Scientist: The target is the Plus3 domain of the RNA polymerase-associated protein C651.09c from Schizosaccharomyces pombe. The site spans helices and neighbouring strands, and the binder is a nanobody.

Target sequence: SANLYDLNAIRLGRKHVAEYMYHPIFESTVTGCFVRVKIGERDGQGVYRLCQVKGILESRKPYRVDGVLTKVSLECFHGRSKRVFDVNVLSNEPFSDHDFQRWHHQMMEDKLSMPSKNFVQRKLNDLRDMSK

Starting nanobody: QLQLVESGGGLVQAGGSMRLSCAASGTISGYFMGWHRQAPGKQRELVARIGNIQAFYDDSVKGRFTISRDNTKNTVYLQMNSLKVEDTAVYYCAAQDLVYYSKDISGIDYWGQGTQVTVSS

Backbone model:
Amino acid sequence: SANLYDLNAIRLGRKHVAEYMYHPIFESTVTGCFVRVKIGERDGQGVYRLCQVKGILESRKPYRVDGVLTKVSLECFHGRSKRVFDVNVLSNEPFSDHDFQRWHHQMMEDKLSMPSKNFVQRKLNDLRDMSK
Amino acid sequence: QLQLVESGGGLVQAGGSMRLSCAASGTISGYFMGWHRQAPGKQRELVARIGNIQAFYDDSVKGRFTISRDNTKNTVYLQMNSLKVEDTAVYYCAAQDLVYYSKDISGIDYWGQGTQVTVSS
């Protein structure tokens, strides 16, 4: 099963997504990868979750990411919980051990299988192909 | 288990148009949907594929064919214009999980039964 290192290897930051969101293989590459999403604030501190991207959607209204107009939205899962996020709420920071342990706990509670190391290798190959 | 049923095939004159439809038995929002074709004596080849936001077309059909999807109706379409005799083939609807997507034809999770398209000169 994938560990913290494996998931960080296929993590996409806001900057990375913004750079590639018009790339011809963006949708097929990014789907299945992981993101660190800001879901709120507590005591002035951001609250983040490790999520898997399971779909790319088109928002109703365009919005700007680093000055570039887009309608790209990410359908993200944390266990069985699904939310759609704008690219702007993606963190550029790696997953912490806390991020991973919380996600792992939620996967176990929801009786979901962990991604395999083979899956991680396939997404790594996809990411390499997109960056060329 | 997703079942895919094609319709709309038949005989058409070269230069003509035809629209294929693919009805799915369940939700398609989690899938890349595609059309493949197989001419006699040839291997099955990708014609077009569509995710939720991006479409891909084989070079032989670019500008002539348009793939589209309606997730609310669980239906995928292939609009074929300026048809040529070499477009003659059995056309298959295909679905592949978005997360486990692979370029290989072996990665297709579900196939339809196929519908014959015959383009006469």
């Amino acid at each position: 099963s994938a560990n913290l290192y494996d998931l960080n290897a296929i993590r996409l930051g806001r900057k990375h997504v913004a750079e590639y969101m018009y790339h011809p293989i963006f949708e097929s590459t990014v789907t299945g990868c992981f993101v660190r999403v800001k879901i709120g604030e507590r005591d002035g501190q951001g609250v983040y979750r490790l999520c898997q991207v399971k779909g790319i959607l088109e928002s109703r209204k365009p919005y700007r990411v680093d000055g570039v107009l887009t309608k790209v939205s990410l359908e993200c899962f944390h266990g069985r919980s699904k939310r759609v996020f704008d690219v702007n709420v993606l963190s550029n920071e790696p997953f912490s051990d806390h991020d991973f342990q919380r996600w792992h706990h939620q996967m176990m509670e929801d009786k979901l299988s962990m991604p395999s190391k083979n899956f991680v290798q396939r997404k790594l190959n996809d990411l390499r192909d997109m960056s060329k | 288990q997703l079942q895919l049923v094609e319709s709309g095939g038949g005989l058409v004159q070269a230069g003509g148009s035809m629209r294929l439809s693919c009805a799915a038995s369940g939700t398609i929002s989690g899938y890349f949907m595609g059309w493949h074709r197989q001419a006699p004596g040839k291997q099955r080849e990708l014609v077009a594929r569509i995710g939720n936001i991006q479409a891909f077309y084989d070079d032989s059909v670019k500008g002539r064919f348009t793939i589209s999807r309606d997730n609310t109706k669980n239906t995928v379409y292939l609009q074929m214009n300026s048809l040529k005799v070499e477009d003659t083939a059995v056309y298959y609807c295909a679905a592949q999980d978005l997360v486990y997507y692979s370029k290989d034809i072996s990665g297709i999770d579900y196939w339809g039964q196929g519908t014959q398209v015959t383009v006469s000169s």

Colleague: Every structure and binding outcome here is a computed prediction, presumably a reasonable guess, but not a measurement. Numbering runs sequentially along each chain, without an antibody scheme. Edits are always in the binder, and each mutant is made from the template, the best design so far.

Scientist: Take asparagine 52 to tyrosine with isoleucine 53 to valine, in CDR2. Both old residues make backbone hydrogen bonds to target Glu27, and Ile53 also rests against target Glu27, Ile56 and Leu57. Does the modelled complex tighten or loosen?

Colleague: It loosens greatly, with no reliable placement of the binder. Neither edit can be blamed alone.

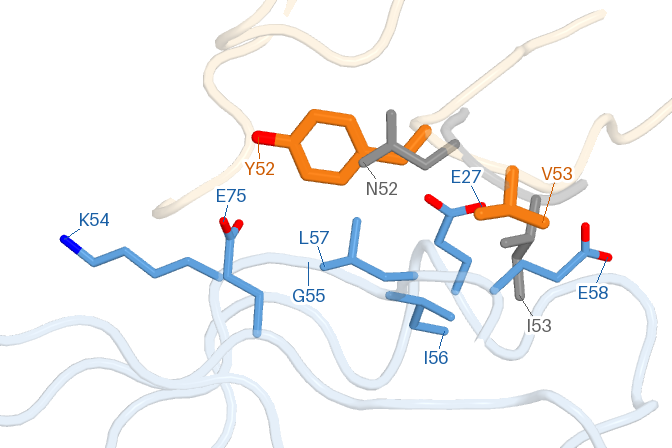
Asparagine 52 to tyrosine and isoleucine 53 to valine, with old side chains gray, new ones orange, and target residues including Glu27 and Leu57 blue. Each close-up shows one of several predicted models, with close polar atoms joined by dashes; the description keeps to bonds found in a majority of the models.

Scientist: Now asparagine 52 to arginine, isoleucine 53 to leucine and, in CDR3, valine 99 to phenylalanine. Val99 lies against target Lys54 and Phe119. Is that bad news for binding?

Colleague: Yes, predicted binding suffers badly. The pose is too uncertain to show why.

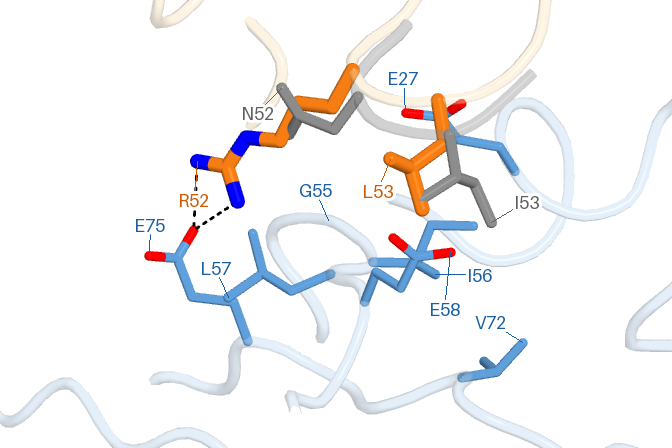
Asparagine 52 to arginine and isoleucine 53 to leucine, near target Glu27, Leu57 and Glu75.

Scientist: Pair asparagine 52 to arginine with valine 99 to tyrosine. True or false: this mutant binds less tightly than the template.

Colleague: False; it is predicted to bind more tightly and becomes the template. Arg52 keeps the backbone bond, touches target Leu57 and forms a salt bridge with target Glu75. Tyr99 meets target Lys54 and hydrogen-bonds to the backbone of target Ser113. The pose shifts, bringing binder Phe32 onto target Thr31 and binder Phe56 onto target Ile25. The charge pair and the hydroxyl may both help.

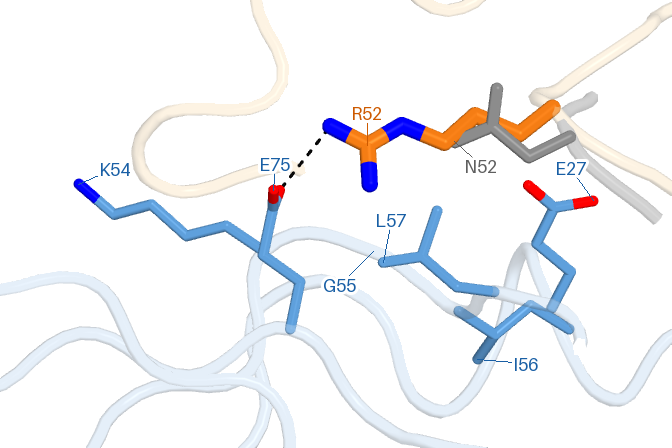
Asparagine 52 to arginine, with target Glu27, Leu57 and Glu75.

Scientist: Next are phenylalanine 32 to glutamine, glutamine 54 to phenylalanine and tyrosine 100 to glutamine. Phe32, in CDR1, covers target Glu27, Ser28 and Thr31. Gln54 hydrogen-bonds to the target backbone at His23, Phe26 and Glu27, while Tyr100 lies against target Gln52, Ser113, Met114, Pro115 and Phe119. How does this mutant stack up?

Colleague: Far behind the template in predicted binding, with no dependable pose. Losing ring packing or hydrogen bonds could each contribute.

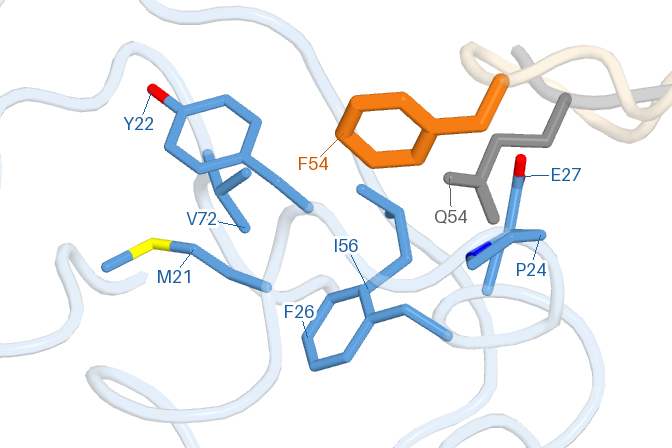
Glutamine 54 to phenylalanine, near target Pro24, Phe26 and Glu27.

Scientist: Gly51 grazes target Glu27, and Tyr101 sits on target Ser28 and Thr31. Claim: glycine 51 to tyrosine with tyrosine 101 to methionine makes a better binder. Agree or disagree?

Colleague: Disagree; it is predicted to bind far worse, and its placement is uncertain. Crowding at 51 or losing the ring at 101 might be responsible.

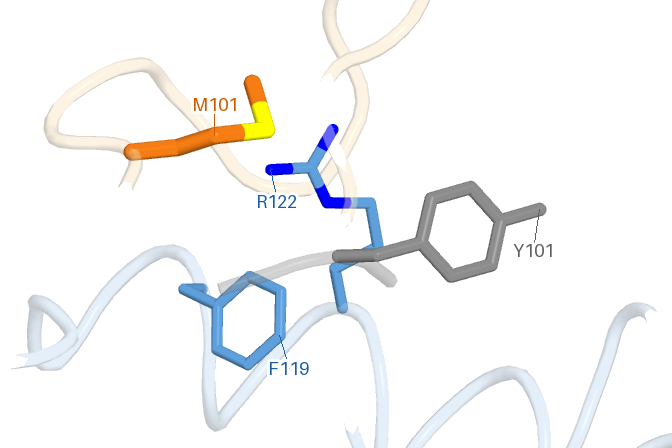
Tyrosine 101 to methionine near target Phe119 and Arg122, with the old binder laid onto the new pose.

Scientist: Consider tyrosine 100 to glycine alone. Besides its packing, Tyr100 hydrogen-bonds to the backbone of target Ser113. Is the computed complex tighter or looser?

Colleague: Much looser. Gly100 only brushes target Phe119 and Arg122, and binder Ser102 loses a hydrogen bond to that arginine. In this version of the loop, apparently nothing makes up for the missing ring.

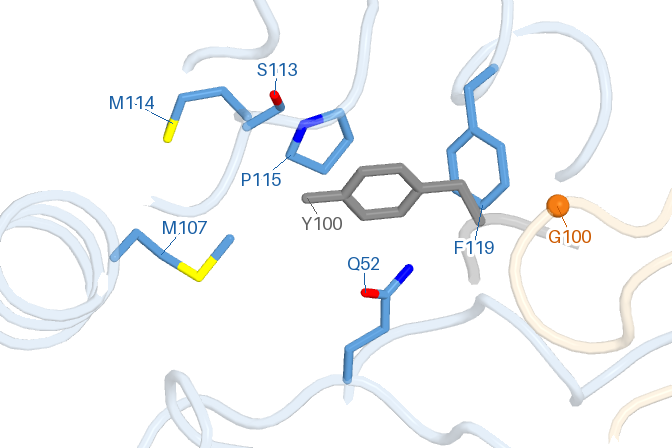
Tyrosine 100 to glycine, beside target Ser113, Pro115 and Phe119.

Scientist: What about isoleucine 53 to asparagine, glutamine 54 to lysine and tyrosine 100 to glutamine? The old residues meet target Leu57, Glu27 and Phe119, respectively. Bad news?

Colleague: Yes, expected binding drops sharply, and no convincing pose emerges. A polar residue may suit target Ile56 and Leu57 poorly, but the edits aren't separable.

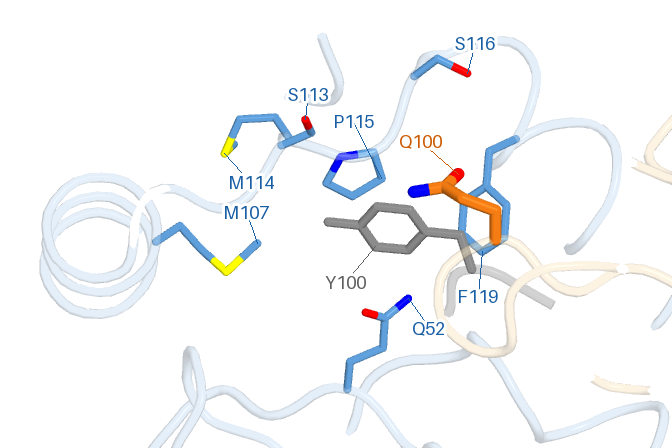
Tyrosine 100 to glutamine, with target Gln52, Pro115 and Phe119.

Scientist: Combine isoleucine 53 to leucine, at target Ile56 and Leu57, with tyrosine 100 to glycine. True or false: this binds less tightly than the template.

Colleague: True, far less tightly in the prediction. Leu53 preserves isoleucine's contacts, while Gly100 hardly reaches target Phe119. The lost ring is the likelier cause, since that edit alone also fares badly.

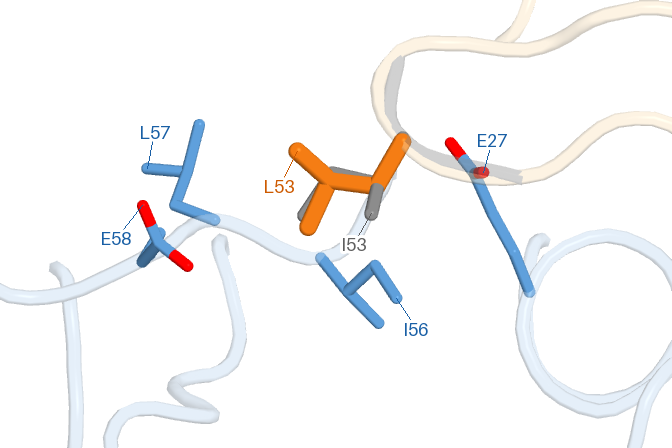
Isoleucine 53 to leucine, beside target Ile56 and Leu57.

Scientist: Tyrosine 101 to tryptophan changes the ring lying on target Ser28 and Thr31. How does it compare with the template?

Colleague: Far behind on predicted binding, without a trustworthy pose. The larger ring may not fit where tyrosine does.

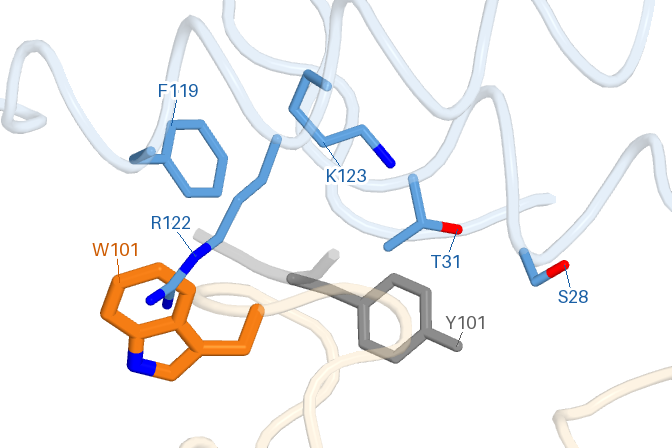
Tyrosine 101 to tryptophan, among target Ser28, Thr31 and Phe119.

Scientist: Take isoleucine 53 to leucine, leucine 98 to serine and tyrosine 100 to glycine. Leu98 touches target Thr31. Claim: this is a better binder than the template. Agree?

Colleague: Agree, it is predicted to bind better, and all three edits enter the template. Ser98 lies against target Lys54, Leu53 keeps the old contacts, and Gly100 skims target Gln52 and Phe119. The other two edits fare badly without serine, so it makes the difference here. Perhaps a small polar residue lets the glycine-containing loop settle differently.

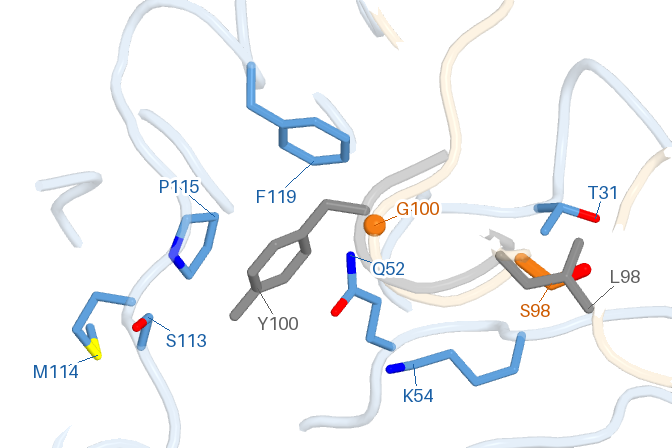
Leucine 98 to serine and tyrosine 100 to glycine, with target Thr31, Lys54 and Phe119.

Scientist: Lys103 contacts target Ser28, Thr29 and Asp126, hydrogen-bonding to Thr29 and, through its backbone, to Asp126. Does lysine 103 to glycine tighten or loosen the modelled complex?

Colleague: It loosens it greatly. Only the backbone bond survives there, and binder Ser102 and Asp104 lose contacts with target Arg122. The long side chain probably braces this stretch of CDR3.

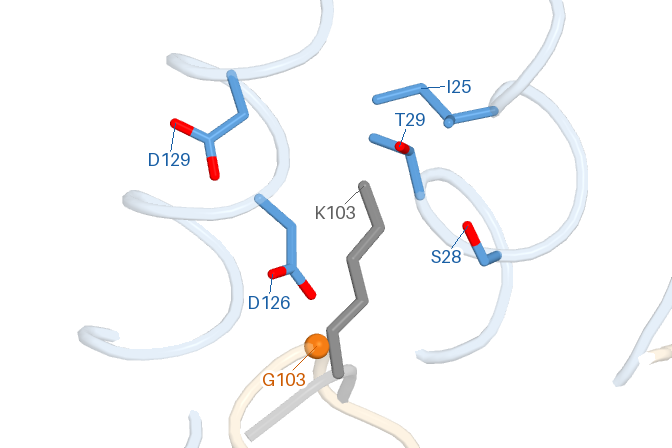
Lysine 103 to glycine, near target Thr29, Asp126 and Asp129.

Scientist: Now arginine 49 to asparagine, arginine 52 to methionine and serine 98 to tyrosine. Arg49 grazes target Ser28, Arg52 pairs with target Glu75, and Ser98 meets target Lys54. Frankly, is this bad news?

Colleague: Yes, computed binding suffers heavily, and the pose is unresolved. Methionine cannot make the salt bridge, and tyrosine returns bulk to 98; either might matter.

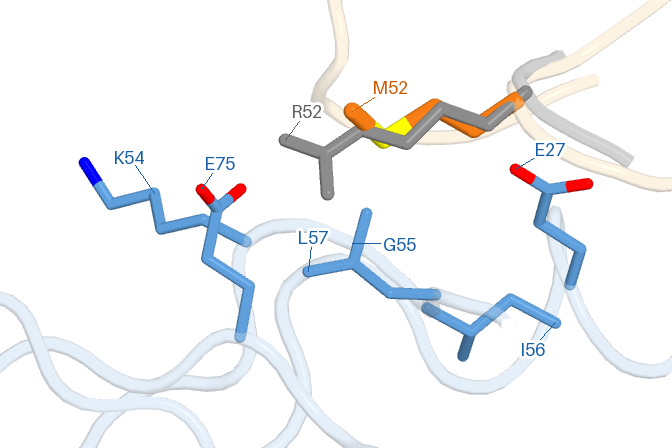
Arginine 52 to methionine, near target Leu57 and Glu75.

Scientist: Gly107 has no consistent target contact. True or false: glycine 107 to aspartate weakens binding.

Colleague: False; predicted binding strengthens, and this becomes the template. Asp107 lies against target Arg122 and forms a salt bridge, the likely source of the gain. Binder Lys103 also trades target Thr29 for a salt bridge with target Asp129, while binder Ser102 gives up its bond to target Arg122.

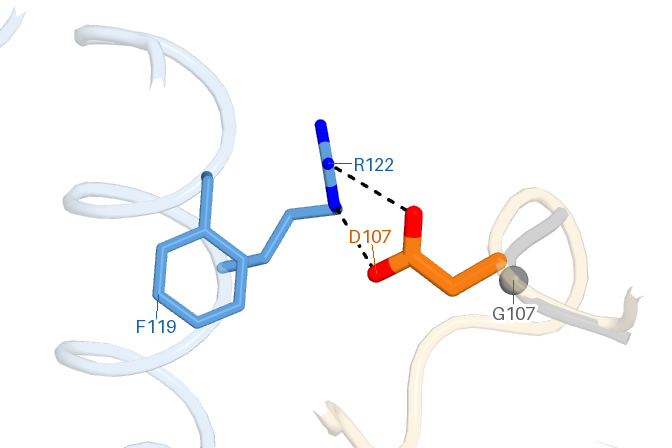
Glycine 107 to aspartate, with target Phe119 and Arg122.

Scientist: Next, phenylalanine 32 to leucine with serine 102 to aspartate. Phe32 still covers target Glu27, Ser28 and Thr31, and Ser102 brushes the target helix from Phe119 to Asp126. Where does this mutant stand?

Colleague: Far behind the template in the prediction, with no credible placement. Leucine lacks the flat ring, and aspartate might repel target Asp126, but neither edit is tested alone.

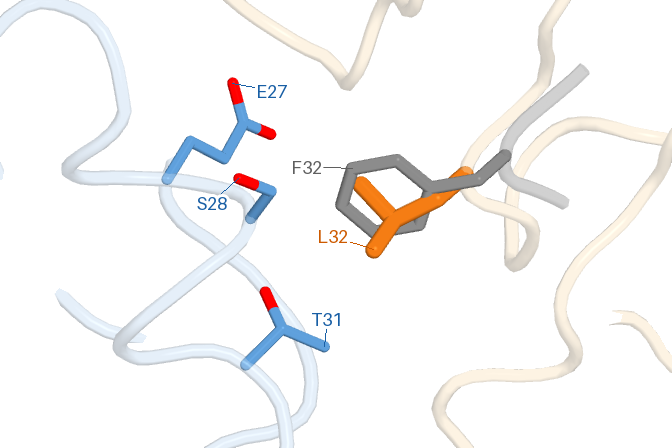
Phenylalanine 32 to leucine, beside target Glu27, Ser28 and Thr31.

Scientist: Gly100 lightly touches target Gln52 and Phe119. Claim: glycine 100 to valine improves the binder. Agree or disagree?

Colleague: Disagree; modelled binding is far worse. Valine touches those residues just as lightly. Binder Asp97 gains a salt bridge to target Lys54, while binder Lys103 loses its own, so the contacts don't clearly explain the drop. This loop may need a backbone shape that valine resists.

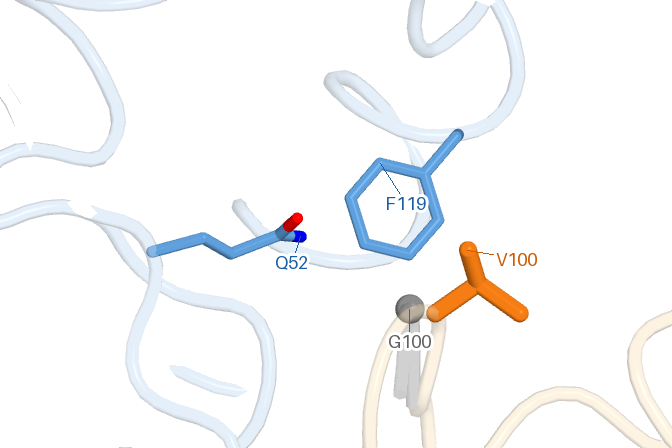
Glycine 100 to valine, near target Gln52 and Phe119.

Scientist: Take phenylalanine 32 to arginine with lysine 103 to serine, changing the ring on target Thr31 and the partner of target Asp129. Tighter or looser in the model?

Colleague: Much looser, and the binder cannot be placed with confidence. Lost ring packing and lost charge pairing are both plausible causes.

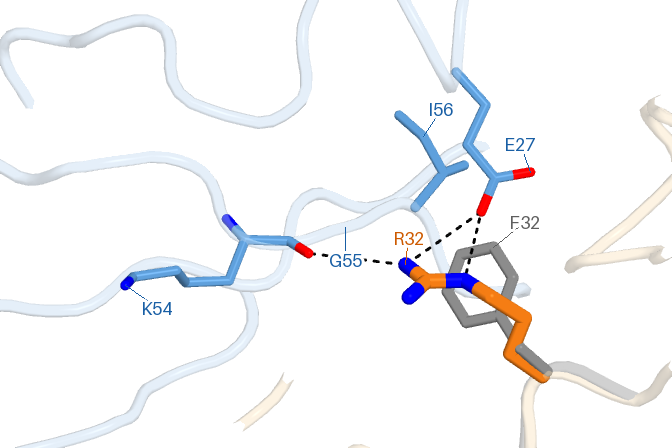
Phenylalanine 32 to arginine near target Glu27 and Lys54, with the old binder laid onto the new pose.

Scientist: Ser106 just reaches target Arg122. Is serine 106 to aspartate bad news for binding?

Colleague: Yes, predicted binding suffers. Asp106 still only grazes that arginine, although binder Asp104 gains a salt bridge to it. The contacts don't explain the decline; perhaps the new charge repels binder Asp104 and Asp107.

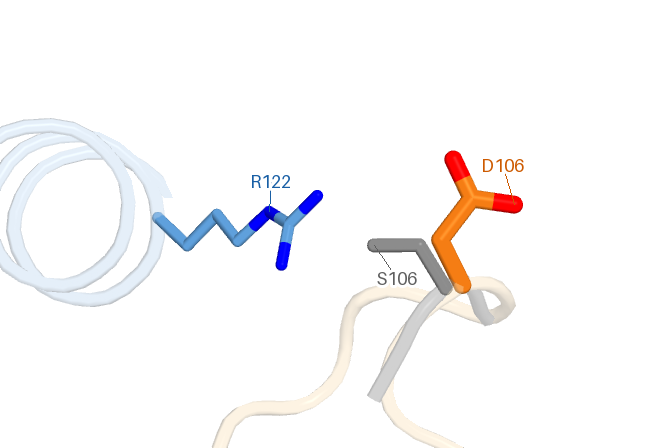
Serine 106 to aspartate, with target Arg122.

Scientist: Consider phenylalanine 32 to isoleucine, arginine 52 to asparagine and leucine 53 to isoleucine. All three old residues contact target Glu27, and Arg52 also reaches target Leu57 and Glu75. How does this stack up?

Colleague: Behind the template on predicted binding. Ile32 retains only target Thr31. Asn52 gains a hydrogen bond to the backbone of target Ile56 but loses target Leu57 and the salt bridge. Ile53 matches leucine's contacts, so the cost probably lies at 32, 52 or both.

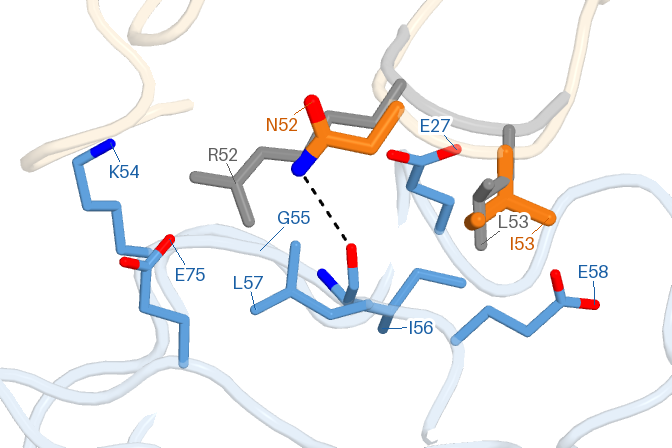
Arginine 52 to asparagine and leucine 53 to isoleucine, with target Ile56, Leu57 and Glu75.

Scientist: Which design is best overall?

Colleague: The current template, predicted to bind far better than the start. It carries asparagine 52 to arginine, isoleucine 53 to leucine, leucine 98 to serine, valine 99 to tyrosine, tyrosine 100 to glycine and glycine 107 to aspartate.

Final sequence: QLQLVESGGGLVQAGGSMRLSCAASGTISGYFMGWHRQAPGKQRELVARIGRLQAFYDDSVKGRFTISRDNTKNTVYLQMNSLKVEDTAVYYCAAQDSYGYSKDISDIDYWGQGTQVTVSS

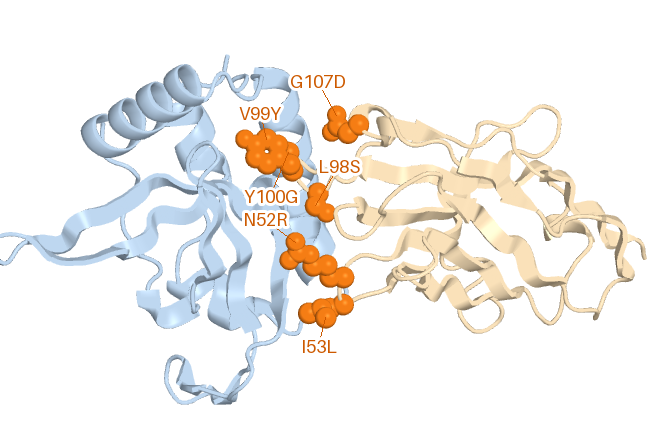
The whole final complex, with the target pale blue, the binder pale orange and side chains that differ from the start as orange spheres.

Scientist: So what does this target want from a binder?

Colleague: The predictions favor packing and hydrogen bonds around target Glu27, Ser28 and Thr31, flanked by salt bridges. Binder Phe32 and Tyr101 supply the rings, and binder Gln54 bonds to the target backbone. Position 53 suits leucine or isoleucine against target Ile56 and Leu57. The favored charges are binder Arg52 facing target Glu75, binder Lys103 facing target Asp129, and binder Asp107 facing target Arg122.

In CDR3, Tyr99 ends up against target Phe77, and its neighbours depend on each other: glycine at 100 is favored only alongside serine at 98. The predictions argue against valine at 100, tryptophan at 101, glycine at 103 and another acid at 106. Mutants replacing binder Phe32 or Gln54 also fall behind, though always with other edits present, so that warning is less certain.